Mutations in an antibody Fv against a PemK/MazF family toxin

The target is a type II toxin-antitoxin system PemK/MazF family toxin from Methylocystaceae: MTRYAPGDVVVVPFPYSDRFAEKRRPALVVSNDEVMSAGFLWLVMITTAQNSGMEQDIIIEDLSAAGLSRPSIVRPVKIANVEPSRIVRRAGRLGAEQAEAVFAAVRSFIGRDRPKPRKGAS

The starting Fv, with heavy (HC) and light (LC) chains each numbered sequentially, is: VH: EVQLQQSGAELVKPGASVKLSCTASGFTSPSNPNHWVKQRPEKGLEWIGRIQAYIGYIKYDPKFQDKATITADTSSNTAYLQLSSLTSEDTAVYYCAGTGVAHLEYWGQGTTLTVSS VL: DIQMTQSPASLSASVGETVTITCRASGNINDNLAWYQQKQGKSPQLLVYNADELADGVPSRFSGSGSGTQYSLKINSLQPEDFGSYYCQHTYSGRPTFGGGTKLEIK

Backbone model:
């Protein structure tokens, strides 16, 4: 079984739940080896810059290292669980600084709301 | 329409620091990347860096990593560029630019910084 | 890191002429290239993105082309308001560097 690590950019069928999906999309692996050993990967959506505009989007700085050809963003609010066998290939990796920013964003969405919401001016 | 309004011209002495501002109006999400660009009279455009304020992610060109500090205040839709240990090499017009992931769709009017003894 | 080499550094032309400005990238940028116009004393303005897509409000006499490492901006039938400086920028990596610029002057 091919081993995938957090920070890997992978190509996966889209929609992720559709066994007959014909489209292939990049996604970022955000889960560690414990999740992999349980038979799963947690993936965060990667999409083109044309779909940007969400506050939580992280611009991919090094497209070449990530194996991408177009300006792209990581969207930490869009997470999916897939089986590793669904991965078509590893396209590359996100740079370490950006990967950590994504992991921090994902962690911040888990559990209770943060003390400083966007409308904190009231 | 989105507009980026920059702070006024600055005349400062060598060794000092300065903090330039850029405020978005007409709309714009605080999460839109704010870019800073330097232009010296005989030089072209130099990208300084970018901030994504909601997630706190900042990227600098290595040439500016020890010179520039980019920050933002999402409640006022304002980005800042602080330049430290000023020298004559820092005399330039500084632009903020924003929106879009890769290309710079909106530009501020520029702030002229003069570093003079 | 990808370096942009823009040519010519300066160009003289008459109203009504057609001119071409080129940018060469040190590596393949997959059409991730923008062009900006800067008139004397003004901020830069986006003309072209993704190598060949015109920004809103840009006259059709401007066109971008190219692929791989070679890109061009063509200005057909120059108008008086087209004189100024032009810059390319690669938009392929997280450090989007600019070309050295081309100053377009009236002959």
């Amino acid at each position: 079984m091919t081993r995938y690590a957090p920070g890997d950019v992978v190509v996966v069928p889209f929609p992720y739940s559709d066994r007959f999906a014909e489209k292939r999309r990049p996604a970022l692996v955000v889960s560690n080896d414990e999740v992999m050993s349980a038979g799963f990967l947690w993936l965060v959506m990667i999409t083109t810059a044309q779909n940007s505009g969400m506050e939580q989007d992280i611009i991919i700085e090094d497209l070449s290292a990530a194996g991408l050809s177009r300006p792209s963003i990581v969207r930490p609010v869009k997470i999916a669980n897939v089986e590793p066998s669904r991965i078509v290939r590893r396209a590359g990796r996100l740079g370490a600084e950006q990967a950590e920013a994504v992991f921090a964003a994902v962690r911040s969405f888990i559990g209770r709301d943060r003390p400083k919401p966007r409308k904190g001016a009231s | 329409e989105v507009q980026l309004q920059q702070s006024g011209a600055e005349l400062v002495k060598p060794g000092a620091s300065v903090k330039l501002s850029c405020t978005a109006s007409g709309f714009t999400s605080p999460s839109n990347p704010n870019h800073w660009v330097k232009q010296r009279p005989e030089k072209g455009l130099e990208w300084i860096g970018r901030i994504q304020a909601y997630i706190g992610y900042i990227k600098y060109d290595p040439k500016f990593q020890d010179k520039a500090t980019i920050t933002a205040d999402t409640s006022s839709n304002t980005a800042y560029l602080q330049l430290s240990s000023l020298t004559s090499e820092d005399t330039a017009v500084y632009y903020c630019a924003g929106t879009g992931v890769a290309h710079l769709e909106y530009w501020g009017q520029g702030t002229t910084l003069t570093v003079s003894s | 890191d990808i370096q942009m080499t823009q040519s010519p550094a300066s160009l003289s032309a008459s109203v009504g002429e057609t001119v071409t400005i080129t940018c060469r990238a040190s590596g393949n940028i997959n059409d991730n290239l923008a062009w900006y116009q800067q008139k004397q004393g003004k901020s830069p303005q986006l003309l072209v993105y993704n190598a060949d897509e015109l920004a809103d409000g840009v006259p059709s006499r401007f066109s971008g082309s190219g692929s791989g490492t070679q890109y061009s901006l063509k200005i057909n039938s120059l108008q008086p308001e087209d004189f100024g400086s032009y810059y390319c920028q690669h938009t392929y990596s997280g450090r989007p560097t600019f070309g050295g610029g081309t100053k377009l002057e009236i002959k």

All structures and binding changes described here are computed predictions, not measurements.

Round 1. If HC Ser29→Phe, Tyr54→Trp and Tyr57→Met go ahead, the parent sequence is predicted to be matched as a binder. In CDR-H2, Trp54 adds hydrogen bonds to the backbone of target Glu55 and Asp57, while Met57 gives up the tyrosine's bond to target Glu61. Phe29 makes no lasting contact. These effects may cancel, and the parent sequence stays.

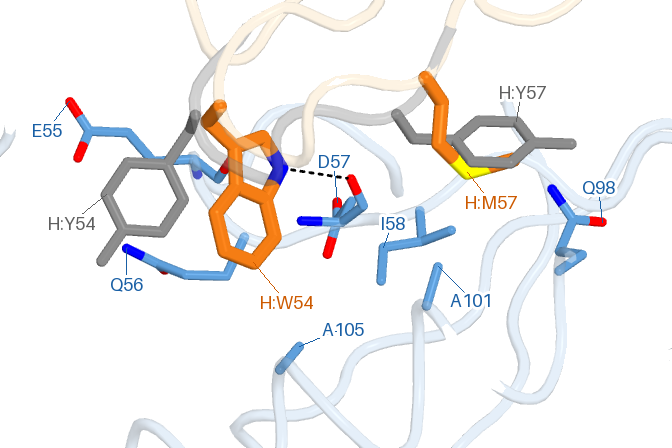
HC Tyr54→Trp and Tyr57→Met near target Glu55, Asp57 and Gln98, with old side chains gray, new ones orange and target residues blue. In every panel, a dashed line is a polar contact in that particular model; the text follows the consensus of the predictions, so the two can differ.

Round 2. The binder with HC Ser31→Lys, Gln52→Ser and Tyr57→Asn is predicted to underperform the parent sequence by far. It cannot be placed reliably, so its contacts are unknown. HC Gln52 normally hydrogen-bonds to the backbone of target Ile59 and Tyr57 to target Glu61, and shorter side chains may fall short of both.

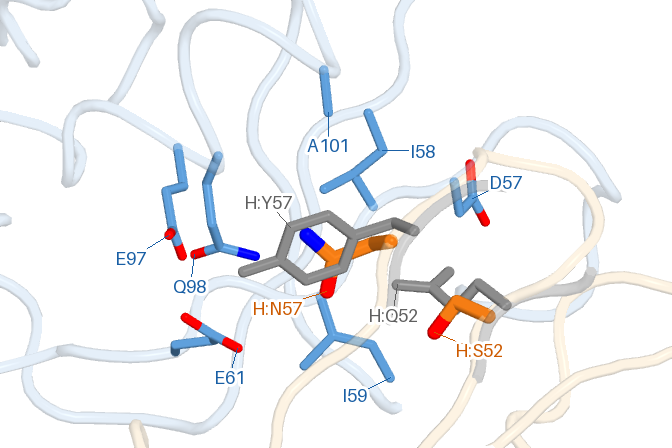
HC Tyr57→Asn and Gln52→Ser, overlaid on the parent pose near target Ile59 and Glu61.

Round 3. If HC Ser31→His, HC Gln52→Val and LC Asn30→Arg were made, predicted binding would be severely compromised. No dependable pose emerges. Valine's side chain cannot reproduce the hydrogen bond to target Ile59, and histidine adds bulk where HC Ser31 meets target Glu55.

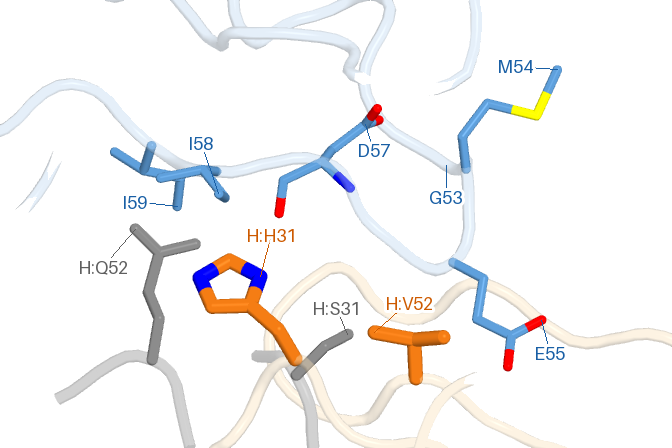
HC Ser31→His and Gln52→Val near target Glu55 and Ile59.

Round 4. The computed binding outcome for HC Tyr54→Ser, HC Ile55→Tyr and LC Asn50→Tyr, relative to the parent sequence, is a wash. LC Tyr50 gains a hydrogen bond to target Arg70 and rests against target Pro71, while HC Tyr55 meets target Ile58 and Ala101. However, the pose shifts, HC Ser54 disengages, and HC Pro33 and Gln52 lose their contacts with target Ile59. The mutations are not kept.

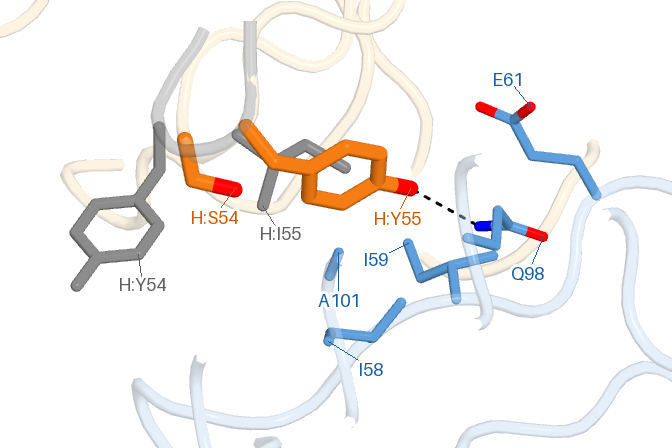
HC Ile55→Tyr and Tyr54→Ser near target Ile58 and Ala101, with the old binder overlaid on the new pose.

Round 5. With HC Ser29→Asn, Ser31→Thr and Pro33→Tyr plus LC Tyr92→Arg, predicted affinity falls sharply. The binding mode is unresolved. In the parent sequence, LC Tyr92 of CDR-L3 lies against target Leu63, Ser64 and Ser69, a partly nonpolar patch that may suit a ring better than a charge.

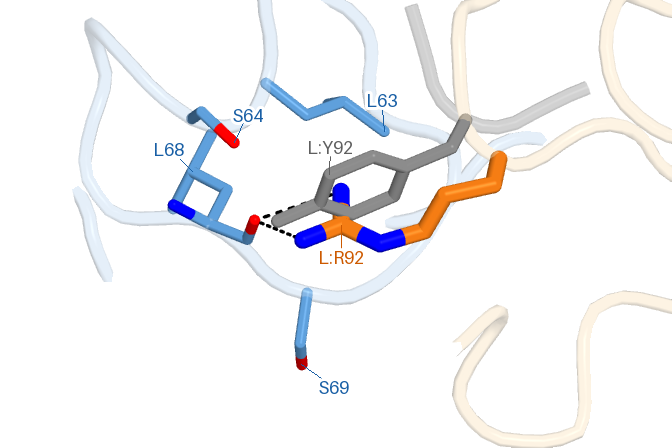
LC Tyr92→Arg near target Leu63, Ser64 and Ser69.

Round 6. If HC Gln52→Arg, LC Asp31→Val and LC Thr91→Arg go ahead, the parent sequence is expected to remain much the better binder. The variant has no trustworthy placement. Both LC positions originally only graze the target, whereas HC Gln52 sits against target Ile59, where a long, charged arginine may fit poorly.

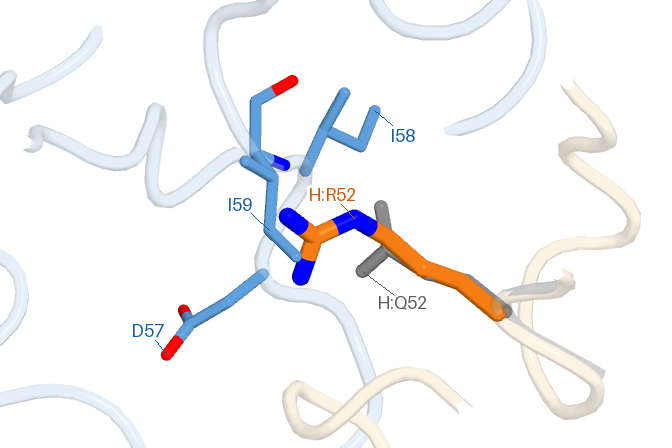
HC Gln52→Arg, overlaid on the parent pose near target Asp57, Ile58 and Ile59.

Round 7. The binder with HC Ser31→Asp, Tyr57→Leu and Lys59→Gly plus LC Gly94→Asn falls far below the parent sequence in predicted binding. Its orientation is uncertain. Glycine removes the salt bridge from HC Lys59 to target Glu97, and HC Asp31 would put a negative charge beside target Glu55. Both plausibly disfavor binding to this acidic surface.

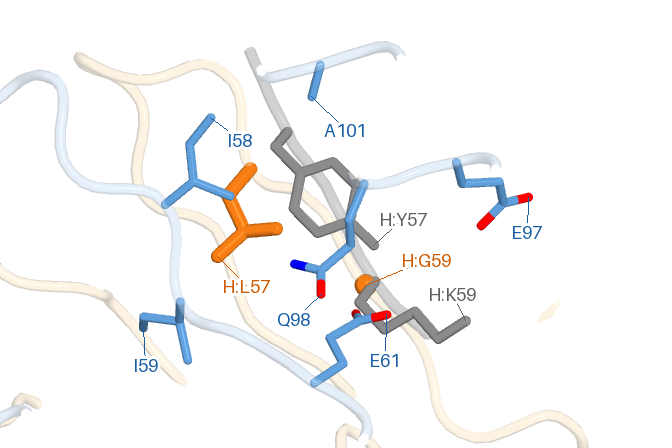
HC Tyr57→Leu and Lys59→Gly, overlaid on the parent pose near target Glu61 and Glu97.

Round 8. If HC Gln52→Asp, HC Tyr57→Lys and LC Tyr92→Asp were made, binding would probably be badly compromised, and the model finds no convincing pose. Three neutral contact residues become charged. Aspartate at HC 52 cannot donate a side-chain hydrogen bond to target Ile59, and at LC 92 it offers little surface to target Leu63.

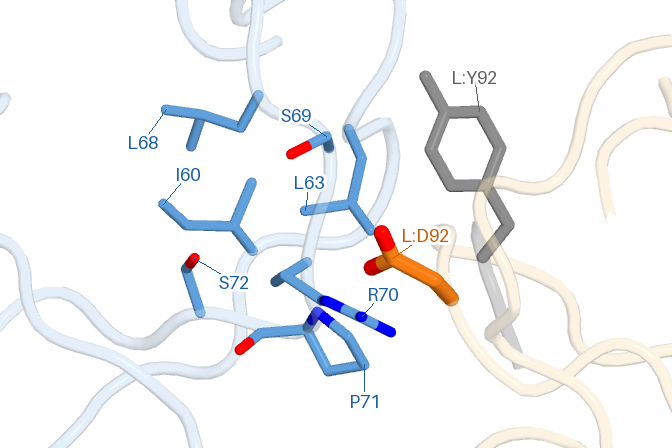
LC Tyr92→Asp, overlaid on the parent pose near target Leu63, Leu68 and Ser69.

Round 9. For HC Tyr57→Gly with LC Asp31→Arg, Asn32→Thr and Tyr92→Arg, the predicted binding outcome is a large loss. Placement is again unreliable. Two aromatic contacts are removed together, along with the LC Asn32 amide that bonds to the backbone of target Ser69, so no single cause can be assigned.

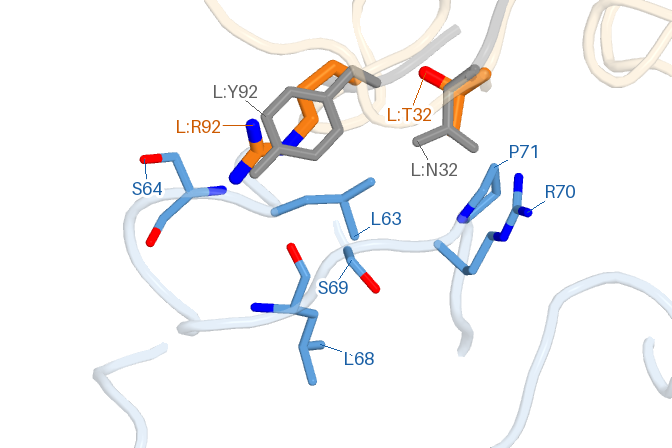
LC Tyr92→Arg and Asn32→Thr, overlaid on the parent pose near target Leu63, Ser69 and Pro71.

Round 10. With HC Lys59→Asn, HC Val101→Phe and LC Thr91→Tyr, computed affinity drops steeply, and no clear complex forms in the model. HC Val101 of CDR-H3 nestles among target Ala49, Pro71 and Ile73, where phenylalanine may be too large. Asparagine also cannot retain the salt bridge to target Glu97.

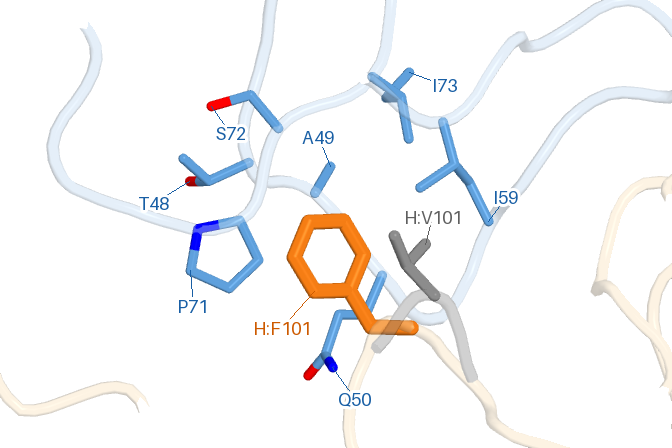
HC Val101→Phe near target Ala49, Pro71 and Ile73.

Round 11. If HC Ser31→Asp, Tyr57→Phe and Val101→Ile go ahead, the parent sequence is predicted to bind far better than the variant, whose pose is undetermined. Phe57 lacks the hydroxyl that bonds to target Glu61, but losing that bond is tolerated in round 1. Repulsion between HC Asp31 and target Glu55, or crowding by HC Ile101, seems likelier.

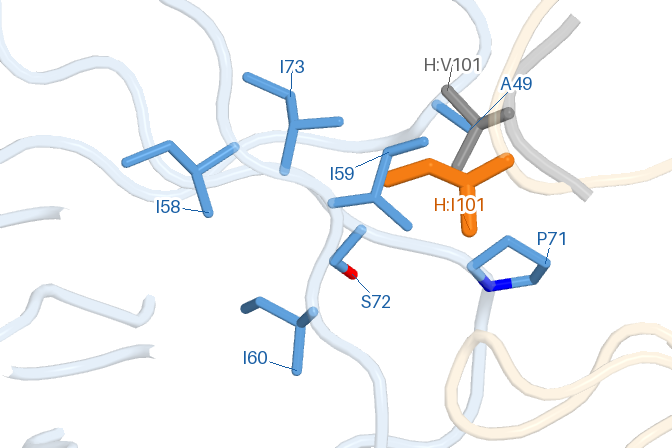
HC Val101→Ile, overlaid on the parent pose near target Ala49, Pro71 and Ile73.

Round 12. The binder with HC Tyr54→His, LC Asn30→Lys and LC Tyr92→Phe is predicted to outbind the parent sequence. HC His54 trades the tyrosine's packing against target Glu55 and Gln56 for a hydrogen bond to the backbone of target Asp57. LC Phe92 stays against target Leu63 and Ser64 and forms backbone-to-backbone bonds with both, replacing the bond to target Leu68. LC Lys30 preserves contact with target Ser69, and HC Gln52 takes over from HC Tyr57 in bonding to target Glu61. The new backbone bonds may explain the gain, and all three mutations enter the parent sequence.

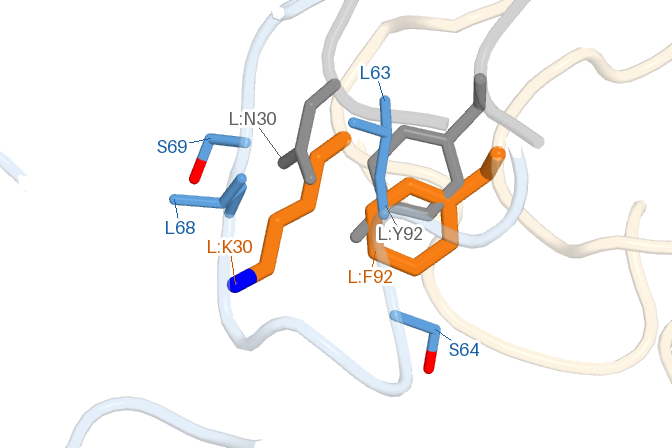
LC Tyr92→Phe and Asn30→Lys near target Leu63, Ser64 and Ser69.

Round 13. If HC Asn32→Lys, Pro33→Gln, Tyr57→Leu and Ala102→Tyr were made, predicted binding would be improved. In CDR-H1, Lys32 donates hydrogen bonds to the backbone of target Met54 and Glu55, which asparagine does not reach. Gln33 keeps contact with target Ile59 and adds a bond to target Glu61, while Leu57 retains the tyrosine's neighbors. Where Ala102 meets only target Pro71, Tyr102 also covers target Ile59, Ile60 and Leu63 and bonds to the backbone of target Ile60 and Ser72. Longer side chains apparently fill unused space, though none can be credited alone. All four are carried forward.

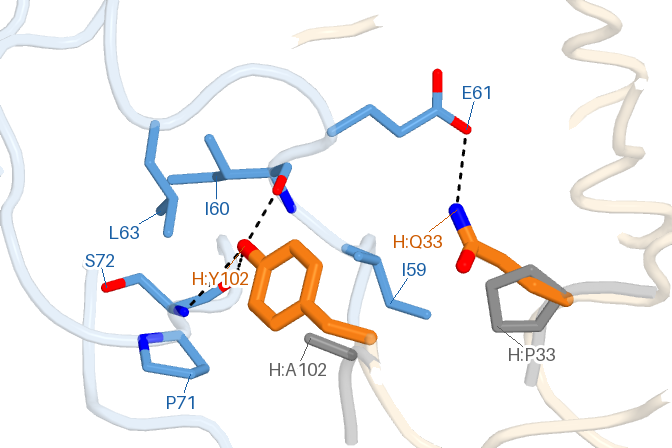
HC Ala102→Tyr and Pro33→Gln near target Ile59, Glu61 and Pro71.

Round 14. The modelled binding outcome for HC Val101→Ile, HC Tyr102→Lys and LC Gly94→Glu is a large loss against the parent sequence. HC Lys102 bonds to the backbone of target Glu61 but abandons the ring's contacts with target Ile59, Ile60 and Leu63. LC Glu94 brings a like charge close to target Asp62. These costs probably outweigh the added contact between HC Ile101 and target Pro71.

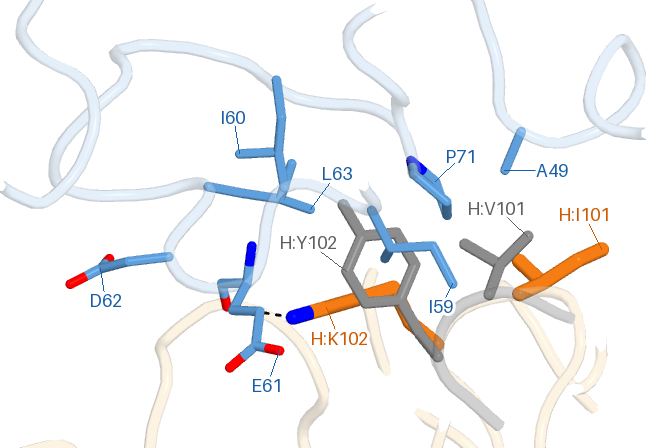
HC Tyr102→Lys and Val101→Ile near target Ala49, Glu61 and Pro71.

Round 15. With LC Asp31→Lys, Ser93→Thr and Gly94→Ser, predicted affinity rises. LC Ser94 settles against target Asp62 without adding charge, Thr93 only brushes the same loop, and Lys31 makes no stable contact. HC Tyr102 loses its packing against target Ile60. The contacts explain little of the gain, though a more positive binder may complement the acidic site. The variant becomes the parent sequence.

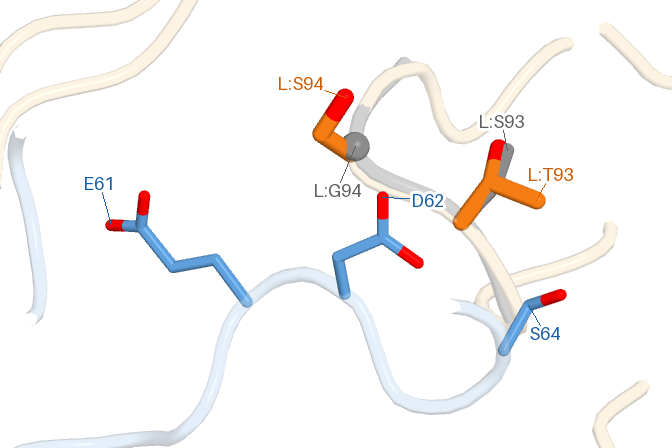
LC Gly94→Ser and Ser93→Thr near target Glu61, Asp62 and Ser64.

Round 16. If HC Ile55→Thr, Thr99→Leu and Val101→Asn plus LC Phe92→Leu go ahead, the parent sequence is expected to be the stronger binder by a wide margin. HC Thr55 loses target Ile58, and HC Asn101 leaves target Ala49. LC Leu92 loses packing against target Leu63 and the backbone bond to target Ser64. HC Leu99 meets target Ile59, but HC Lys32 loses that contact and both hydrogen bonds, possibly through displacement.

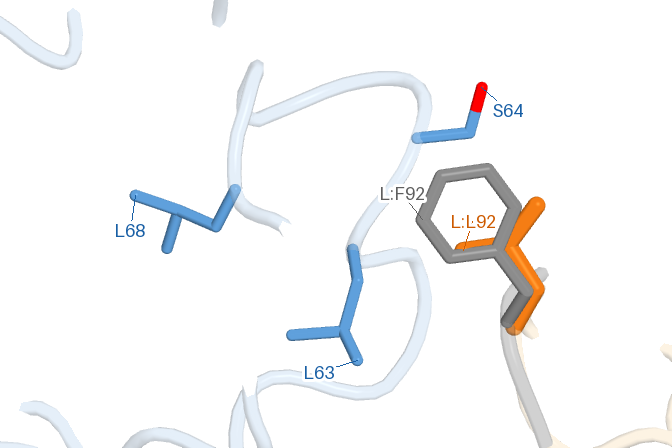
LC Phe92→Leu near target Leu63, Ser64 and Leu68.

The best design combines the mutations of rounds 12, 13 and 15. It is predicted to bind far better than the starting Fv, with moderate confidence in the interface: VH: EVQLQQSGAELVKPGASVKLSCTASGFTSPSKQNHWVKQRPEKGLEWIGRIQAHIGLIKYDPKFQDKATITADTSSNTAYLQLSSLTSEDTAVYYCAGTGVYHLEYWGQGTTLTVSS VL: DIQMTQSPASLSASVGETVTITCRASGNIKKNLAWYQQKQGKSPQLLVYNADELADGVPSRFSGSGSGTQYSLKINSLQPEDFGSYYCQHTFTSRPTFGGGTKLEIK

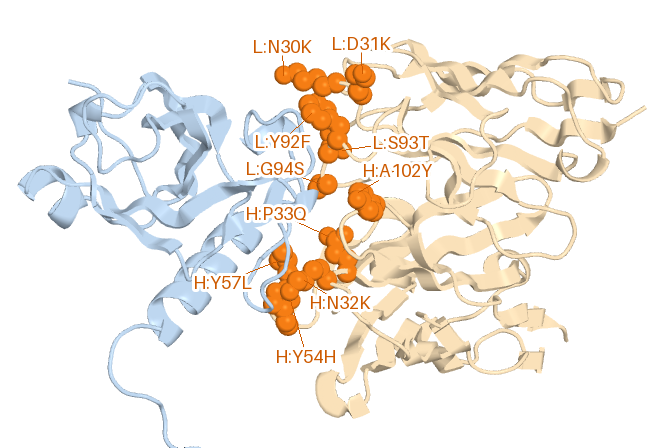
The final complex, with the target pale blue, the binder pale orange and side chains that differ from the start as orange spheres.

The predictions favor hydrogen-bond donors along the target loop from Met54 to Glu61. HC Lys32, His54 and Gln52 bond to its backbone, while HC Gln33, Arg50 and Gln52 converge on target Glu61, with Arg50 forming a salt bridge. Nonpolar side chains suit HC 55 against target Ile58, HC 57 beside target Glu97 and Gln98, and HC 101 against target Ala49, where compact valine fares best. Tyrosine is favored at HC 102, although its placement is uncertain, since the final model shows it against target Gln50. On the light chain, the predictions favor Phe92 against target Leu63 and Ser64, Lys30 and Asn32 at target Ser69, and a small neutral residue at position 94.

They disfavor acidic residues near target Glu55 or Asp62, a charge at LC 92, and replacement of HC Ser31, Gln52, Lys59 or Val101. Each such change accompanies a large predicted loss, but always alongside other mutations, so these preferences remain inferences.